Sequential mutants of a nanobody against the SUMO-protein ligase NSE2

The target is the E3 SUMO-protein ligase NSE2 from Strongyloidea, and the binder is a nanobody; residues are numbered sequentially along each chain as shown.

Target sequence: MEAPSEEAANDAADGEDMTVVEVVKSHKDPLGGGLIKDPVKSKYCGHVYDRTTLQQYIDDNRARRNACYQCPYSLCRSKKNMDMRDMVDCPEFLLS

Starting nanobody: EVQLVESGGGLVQAGGSLRLSCVASGITLSDHPTAWYRQPPGNERDWVATIIGHFKRYADSVKGRFTVSRDNAKNTLYLQMNSLEPEDTATYYCWDFYNDIWGQGTLVTVSS

The predicted pose of the binder on its target:
Amino acid sequence: MEAPSEEAANDAADGEDMTVVEVVKSHKDPLGGGLIKDPVKSKYCGHVYDRTTLQQYIDDNRARRNACYQCPYSLCRSKKNMDMRDMVDCPEFLLS
Amino acid sequence: EVQLVESGGGLVQAGGSLRLSCVASGITLSDHPTAWYRQPPGNERDWVATIIGHFKRYADSVKGRFTVSRDNAKNTLYLQMNSLEPEDTATYYCWDFYNDIWGQGTLVTVSS
């Protein structure tokens, strides 16, 4: 469960009765479209995206023949253009 | 400290137009995924539009009517809203993905 813990979420928010929040599907998709529903993680930078919107991002850039469509996070130092083959399933993202 | 401040909301008749602004401080907008959301009265916040660099996406309900844009010199995110409908009535928020922070919102009321 690596990626979720990097958010520095100390979720055991307390005062409340622990698990009063029930579902782990509220993380917002940086590429638009609401929440991340099918999380995949980059093997190179570790950022998490929704599979569908990431595919759209890649396809749109390729259709426009853009030379650069690297990770959309500005602090990411990976220079590799995004490629679905570099993604792994990250279902644990939904648990956090 | 990161802050986002929305403005430009108000009362407008159906069919009208408004442009919302979101001024950012503490971050450089061109470096971050940023978005507009809206919260209709009594409802949850709904995604409206996202901009990352030159990449833009829109919710189906606003596609063709709303345009998101950014002025890097002013570090300001805009939402141009045309052909407004009463269903567009909501508090509009800008959102920075990286810091997961919202502005205070600006109310848009569209009268029929």

Every structure described here, and every gain, loss or neutral effect, is a computational estimate and not a measurement.

The first mutant carries R57->I, a swap in CDR2 of the nanobody. It scores above the starting design and becomes the current lead. In the start, the R57 side chain hydrogen-bonds to the backbone of target G32 and to target Q56. I57 gives up both bonds and makes only light contact with target L31, G32, T53 and Q56. Elsewhere, binder D100 gains a salt bridge with target K28. The likely reason for the gain is that an uncharged, greasy side chain suits the ground beside L31 better than a charged one, although the new salt bridge may also contribute.

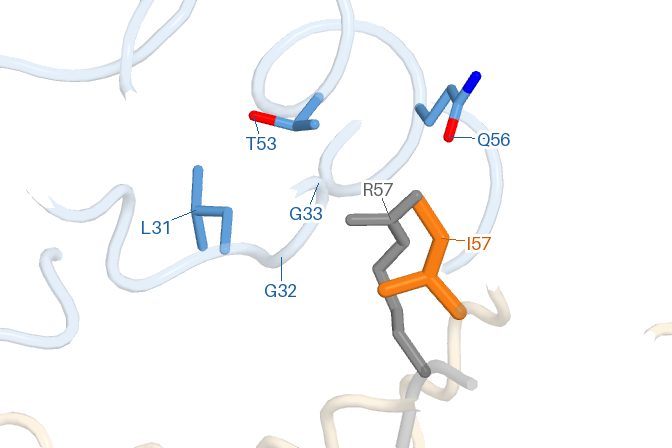
Close-up of R57->I, with the old side chain in gray, the new one in orange and target residues L31, G32, G33, T53 and Q56 in blue. The close-ups each come from a single predicted structure, whose polar contacts are dashed; only those that persist from model to model count as bonds in the text.

The second mutant combines I52->R in CDR2 with Y98->F in CDR3. It scores far below the current lead, which stays as it was. Before the swaps, binder I52 packs against target L31 and Y57, while binder Y98 lies against target S74. The model finds no dependable placement for the mutant, so its new contacts cannot be read. A charged arginine is probably a poor replacement for a greasy residue next to L31, but this pair alone cannot show which swap does the damage.

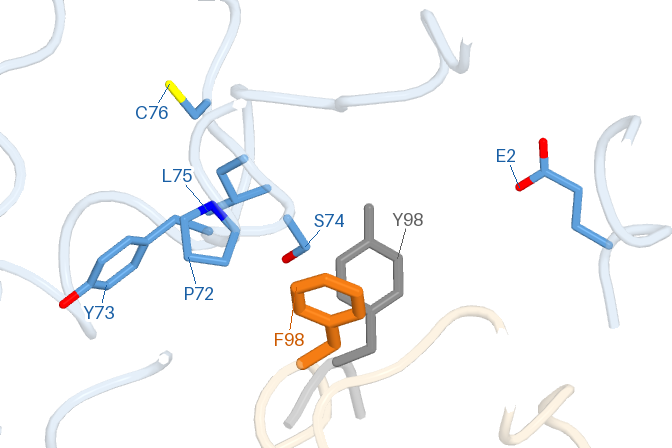
Close-up of Y98->F, with target residues E2, P72, Y73, S74, L75 and C76.

Next come F55->I in CDR2 and W95->N in CDR3, made together. This mutant also falls far below the current lead and is not carried forward. Binder F55 packs against target Q56, Y57 and D60, on a helix, and binder W95 covers target K28. Both swaps remove an aromatic ring, which plausibly weakens the packing at two separate places. The predicted complex is too uncertain to show what replaces it, and the two effects remain entangled.

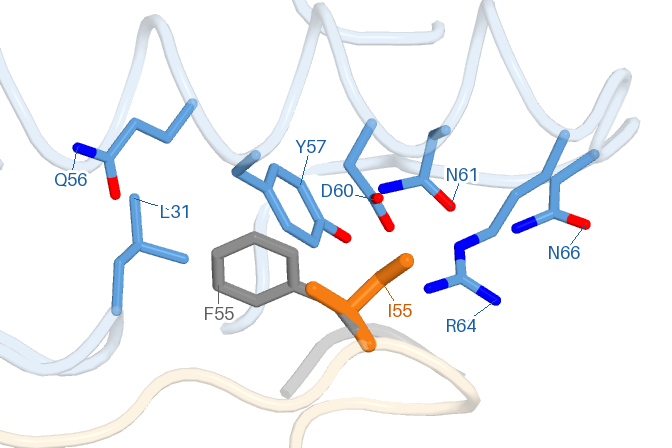
Close-up of F55->I, the mutant laid onto the earlier design's pose, with target residues L31, Q56, Y57, D60, N61, R64 and N66.

The fourth mutant has one swap, H54->E in CDR2. It scores far below the current lead, so H54 is kept. In the lead, H54 only grazes target R64 and N66. A glutamate opposite an arginine looks favorable on charge grounds, yet no trustworthy arrangement emerges for this mutant. The contacts do not explain so large a drop.

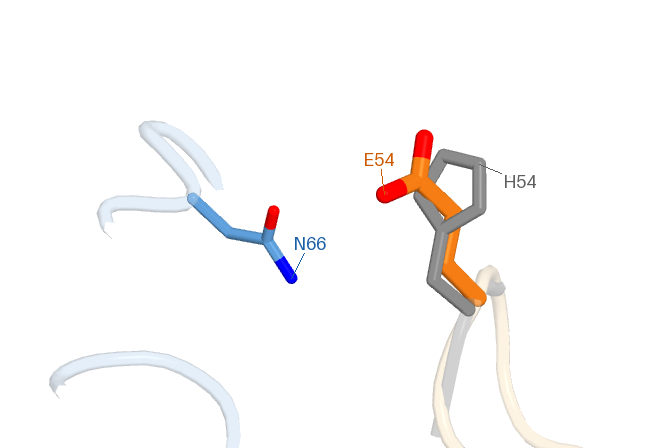
Close-up of H54->E, the mutant laid onto the earlier design's pose, with target residue N66.

I57->Y in CDR2 and F97->I in CDR3 are then tried as a pair. The mutant scores far below the current lead, and neither swap is kept. Binder I57 has only light contacts with target L31, G32, T53 and Q56, whereas binder F97 packs against target P30 and Y73. Losing the ring at 97 may cost packing against those two residues, and the bulkier tyrosine at 57 may not fit, but the result does not separate the two. The model gives no reliable view of the altered interface.

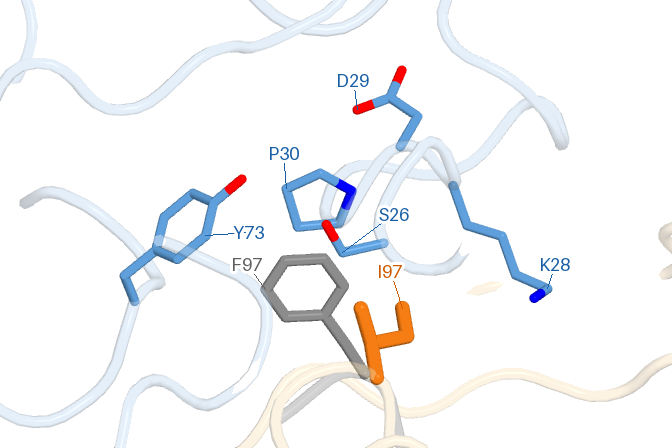
Close-up of F97->I, the mutant laid onto the earlier design's pose, with target residues S26, K28, D29, P30 and Y73.

Y98->F now stands alone in CDR3. It scores far below the current lead, which shows that this swap is harmful even without I52->R. The two side chains differ only by a hydroxyl group, and Y98 packs on target S74 with no hydrogen bond recorded from its side chain. The loss therefore suggests, without proving, that this spot near a serine wants a polar group. The mutant's own contacts are too poorly defined to settle the point, and Y98 remains.

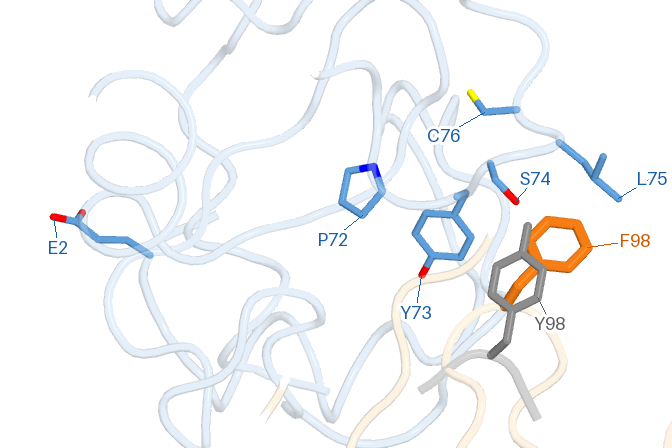
Close-up of Y98->F, tested alone, with target residues E2, P72, Y73, S74, L75 and C76.

F55->I is likewise tested by itself in CDR2. Again the mutant lands far below the current lead, so this swap is enough to cause a large loss without W95->N. F55 packs against target Q56, Y57 and D60; isoleucine is greasy too, but it has no ring. The likely lesson is that the flat aromatic surface matters here, and not greasiness alone. No well-defined pose is available to show how I55 sits, and F55 is retained.

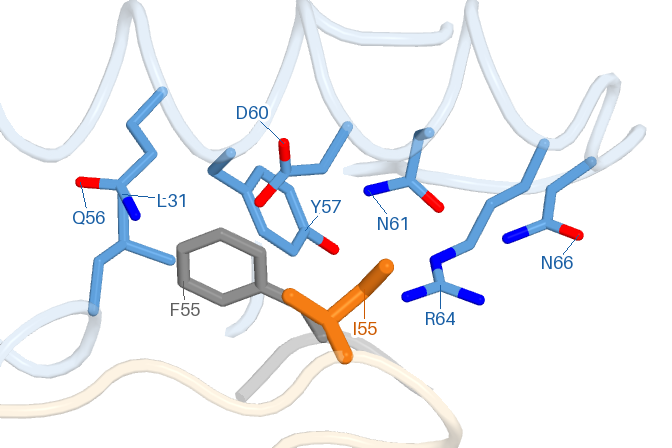
Close-up of F55->I, tested alone, with target residues L31, Q56, Y57, D60, N61, R64 and N66.

The eighth mutant carries F97->L in CDR3. It scores below the current lead, a plain loss but not one of the largest, and F97 stays. The phenylalanine packs against target P30 and Y73. Leucine keeps the greasy character but lacks the aromatic ring, which probably makes it a weaker partner for a proline and a tyrosine. Where L97 ends up is not predicted with any assurance.

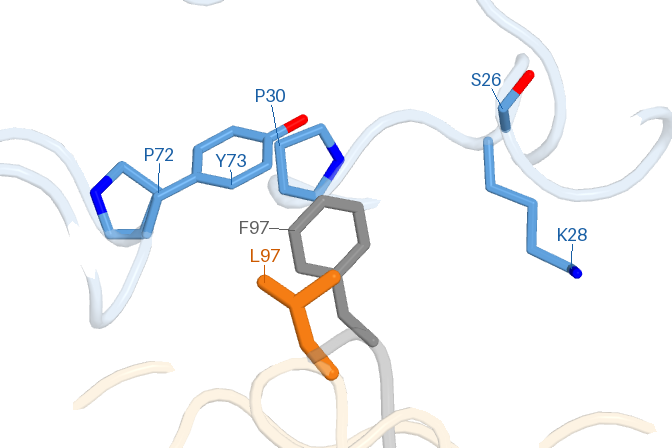
Close-up of F97->L, with target residues S26, K28, P30, P72 and Y73.

F55->V gives position 55 a still smaller side chain. The mutant scores far below the current lead and is dropped. Valine, like isoleucine, has no ring to spread over target Q56, Y57 and D60, so the result fits the same inference: an aromatic residue is needed at this CDR2 position. Once more the modelled complex is too unsure for the replacement contacts to be described.

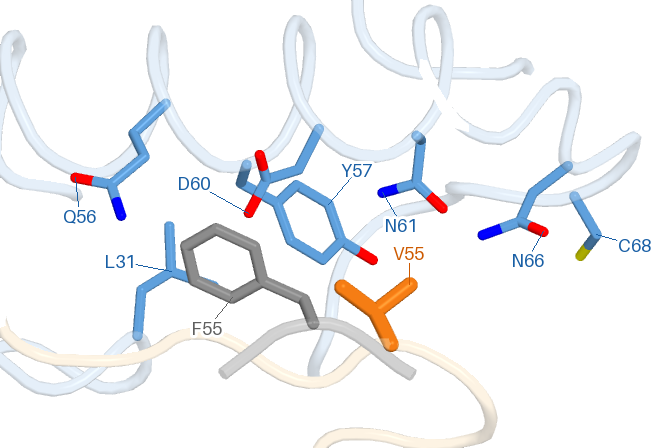
Close-up of F55->V, with target residues L31, Q56, Y57, D60, N61, N66 and C68.

Y98->N places a small polar residue in CDR3. This mutant scores far above the current lead and takes its place, keeping I57 as well. Y98 only packs on target S74. The N98 side chain still packs there, and also hydrogen-bonds to the backbone of target P72 and S74 and to the side chain of S74. Elsewhere, binder H54 now packs on target R64, while the salt bridge between binder D100 and target K28 disappears. The gain most likely comes from asparagine's ability to hydrogen-bond with this polar stretch of loop.

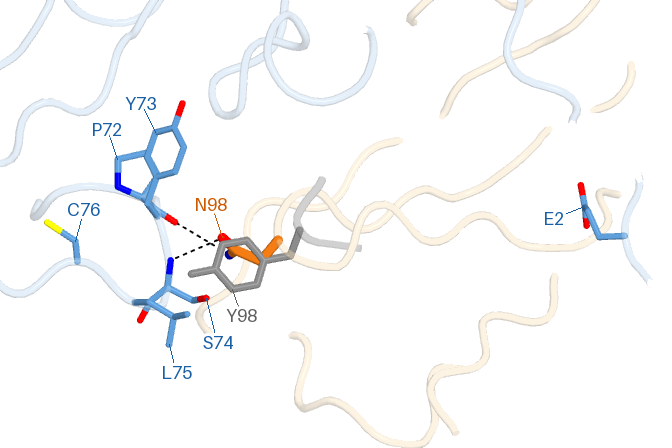
Close-up of Y98->N, with target residues E2, P72, Y73, S74, L75 and C76.

Turning to T50 in CDR2, the next mutant carries T50->Y. It scores far below the current lead, and T50 is kept. Both the threonine and the tyrosine pack against target L31 and G32, so the contacts at position 50 itself look unchanged. What is lost is the packing of binder W47, a framework residue, on G32. The larger tyrosine perhaps crowds its surroundings and disturbs that neighbor.

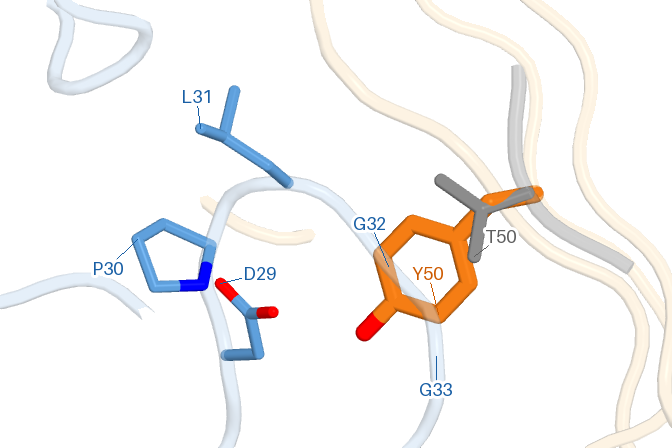
Close-up of T50->Y, with target residues D29, P30, L31, G32 and G33.

I57->L in CDR2 is paired with F97->N in CDR3. The mutant scores far below the current lead, which remains unchanged. Leucine is close to isoleucine in size and character, whereas asparagine replaces a ring that packs on target P30 and Y73 with a small polar group. The second swap is the likelier source of trouble, but the pair does not isolate it, and the model offers no secure binding arrangement to inspect.

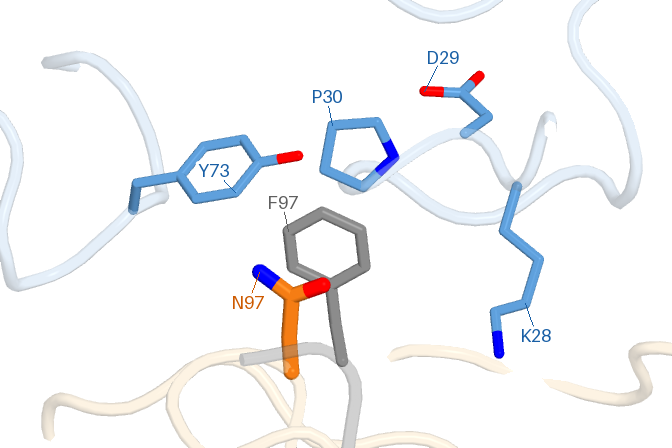
Close-up of F97->N, with target residues K28, D29, P30 and Y73.

F97->R and N98->E change two neighboring residues of CDR3. Together they score far below the current lead and are discarded. The R97 side chain gains a hydrogen bond to the backbone of target P30 and still packs on P30, but contact with target Y73 is gone. E98 packs on target S74 without any of the hydrogen bonds that N98 makes. The new bond at 97 evidently does not make up for these losses in the prediction, though the share of each swap is unknown.

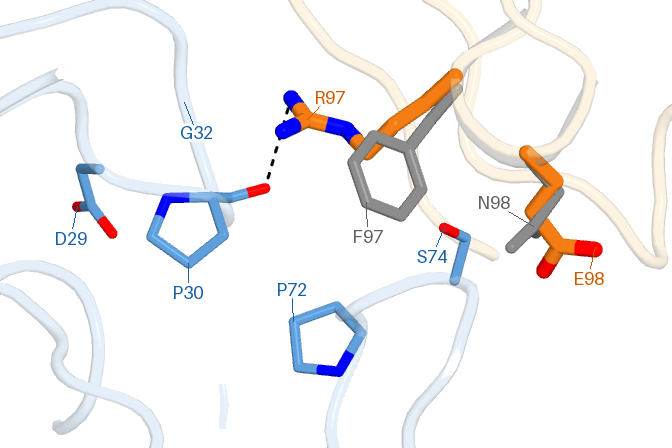
Close-up of F97->R/N98->E, the old binder laid onto the new pose, with target residues D29, P30, G32, P72 and S74.

Two CDR2 swaps, I52->L and H54->E, are made together next. This mutant scores above the current lead and replaces it. Binder I52 packs on target L31 and Y57; L52 packs on Y57 and P72, while binder F55 picks up contact with L31. E54 keeps the packing that H54 has on target R64 and adds a hydrogen bond to target N66. Opposite charges at E54 and R64 may help, yet H54->E fails in the earlier lead, before N98 and L52 are present. Its effect thus seems to depend on context, and the credit here belongs to the pair.

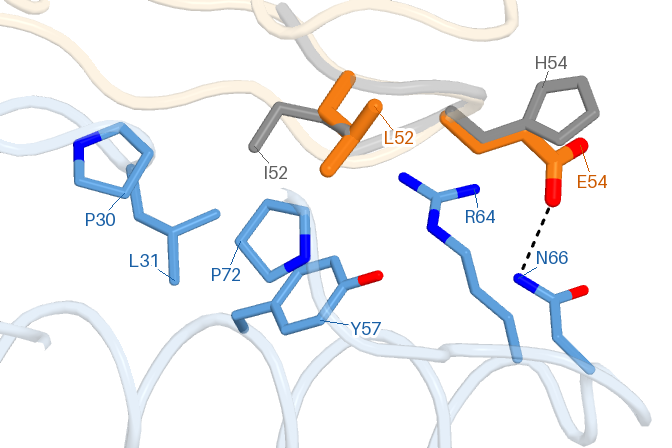
Close-up of I52->L/H54->E, with target residues P30, L31, Y57, R64, N66 and P72.

T34->I lies in CDR1. The mutant scores level with the current lead, so the lead is left as it is. Neither the threonine nor the isoleucine has a lasting contact with the target, which fits the absence of a clear effect: a change in size and polarity matters little where nothing on the target is touched.

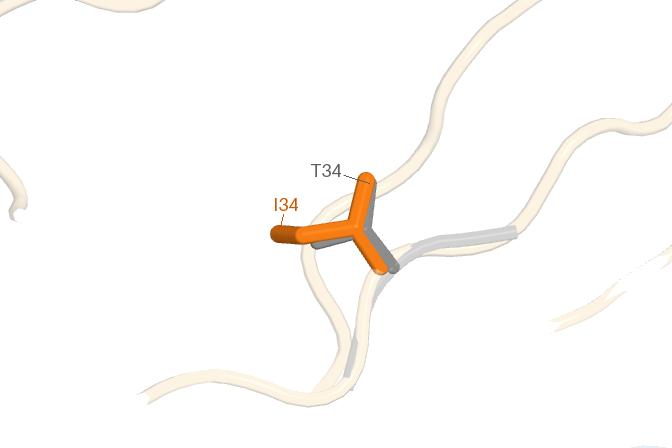
Close-up of T34->I, where no target residue is close enough to be drawn.

The next mutant restores two residues of the starting design, with I57->R in CDR2 and N98->Y in CDR3. It scores far below the current lead and is rejected. R57 regains side-chain hydrogen bonds to the backbone of target L31 and G32 and to target Q56. Y98 packs on target S74 and L75 but lacks N98's bonds to the backbone of P72 and S74. The backbone of binder D31 gains a bond to S74, and binder W47 loses its packing on target G34. More hydrogen bonds at 57 do not rescue the mutant, perhaps because a charged side chain is costly there.

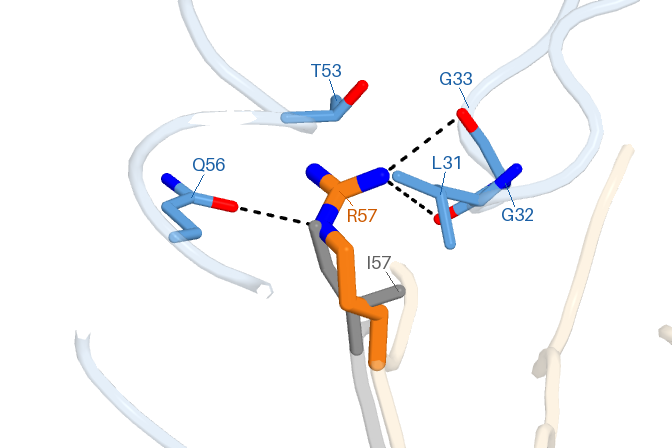
Close-up of I57->R, with target residues L31, G32, G33, T53 and Q56.

E54->H in CDR2 and N98->Q in CDR3 form the following pair. The mutant scores below the current lead, which is kept. H54 packs on and hydrogen-bonds to target R64 but loses the bond to target N66. Q98 bonds to target S74 and packs on L75, without N98's bonds to the loop backbone. The salt bridge between binder D100 and target K28 returns, but the score does not recover. Glutamine's longer side chain may suit the site less well than asparagine's, though the loss could equally come from position 54.

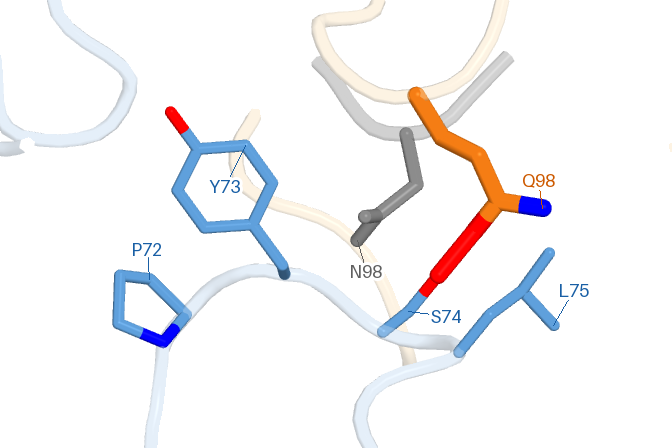
Close-up of N98->Q, with target residues P72, Y73, S74 and L75.

N98->H is tried alone in CDR3. It scores about the same as the current lead, so N98 is not replaced. H98 packs on target S74 and L75 and gives up N98's hydrogen bonds to the backbone of P72 and S74. The contacts do not explain why this exchange costs nothing; histidine is at least polar, in keeping with the site.

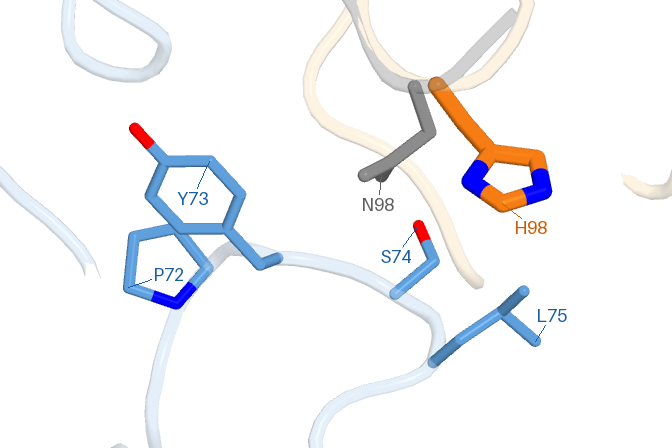
Close-up of N98->H, with target residues P72, Y73, S74 and L75.

The last mutant carries N98->Y by itself. It scores below the current lead, a plain loss, and is not adopted. Y98 packs on target S74 and L75 but lacks the backbone bonds of N98. A bond from the backbone of binder D31 to S74 and a salt bridge from binder D100 to target K28 both appear, without making up the difference. Trading a compact polar group for a bulky ring is the probable cost. The drop is smaller than when I57->R is also present, which hints that arginine at 57 adds a penalty of its own.

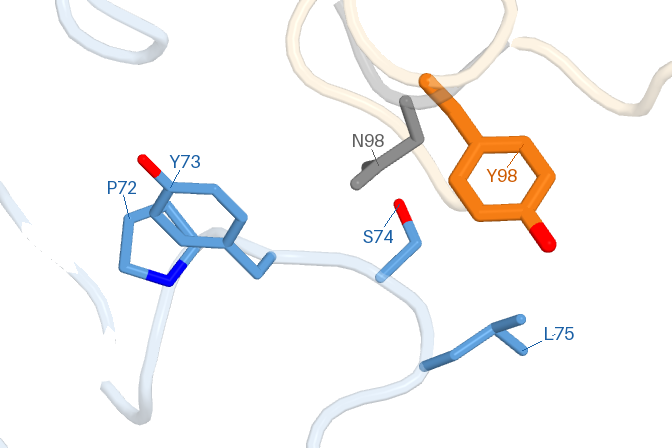
Close-up of N98->Y, with target residues P72, Y73, S74 and L75.

The best design overall is therefore the lead set by I52->L/H54->E, which differs from the start by R57->I, Y98->N, I52->L and H54->E and is predicted to score far above it.

Final nanobody: EVQLVESGGGLVQAGGSLRLSCVASGITLSDHPTAWYRQPPGNERDWVATILGEFKIYADSVKGRFTVSRDNAKNTLYLQMNSLEPEDTATYYCWDFNNDIWGQGTLVTVSS

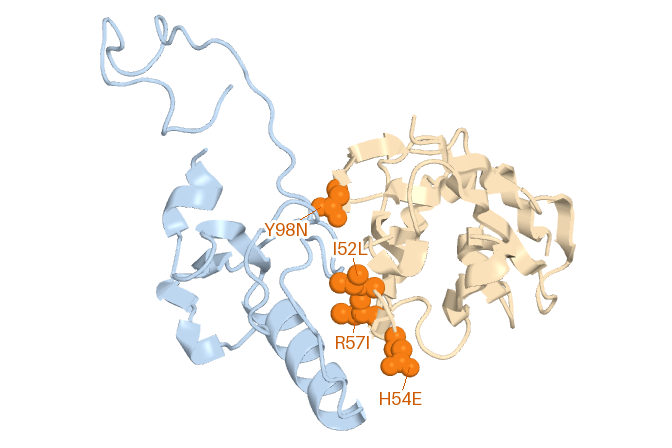
The whole final complex, with the target in pale blue, the binder in pale orange and the side chains that differ from the start as orange spheres.

For this target, the predictions favor a nanobody that lays aromatic side chains over the loop and helix and places small polar ones where the loop backbone can be reached. Binder position 55 needs phenylalanine against target Q56, Y57 and D60; isoleucine and valine both fail there. Position 97 also favors phenylalanine, against target P30 and Y73: leucine alone is worse, and isoleucine, asparagine and arginine fail in combinations. W95 covers target K28, but its importance is not tested separately.

Position 98 favors asparagine, which bonds to the backbone of target P72 and S74. Histidine does equally well, tyrosine is worse, and phenylalanine, with no polar group, is harmful in the one setting tested. Glutamate and glutamine appear only in losing pairs, so doubt remains about them. At position 57, isoleucine is favored over arginine, even though arginine makes more hydrogen bonds. Position 50 favors a small threonine near target L31 and G32, leaving room for W47 on the neighboring glycines.

Leucine at 52 and glutamate at 54 are favored together, facing target Y57 and P72 and target R64 and N66 respectively; glutamate at 54 is not a safe choice in every background. The predictions advise against trimming the aromatic residues at 55 and 97, putting bulk at 50, or counting hydrogen bonds and salt bridges as gains in themselves. The bridge from D100 to K28, for instance, is absent from the best design and returns in two mutants that score lower.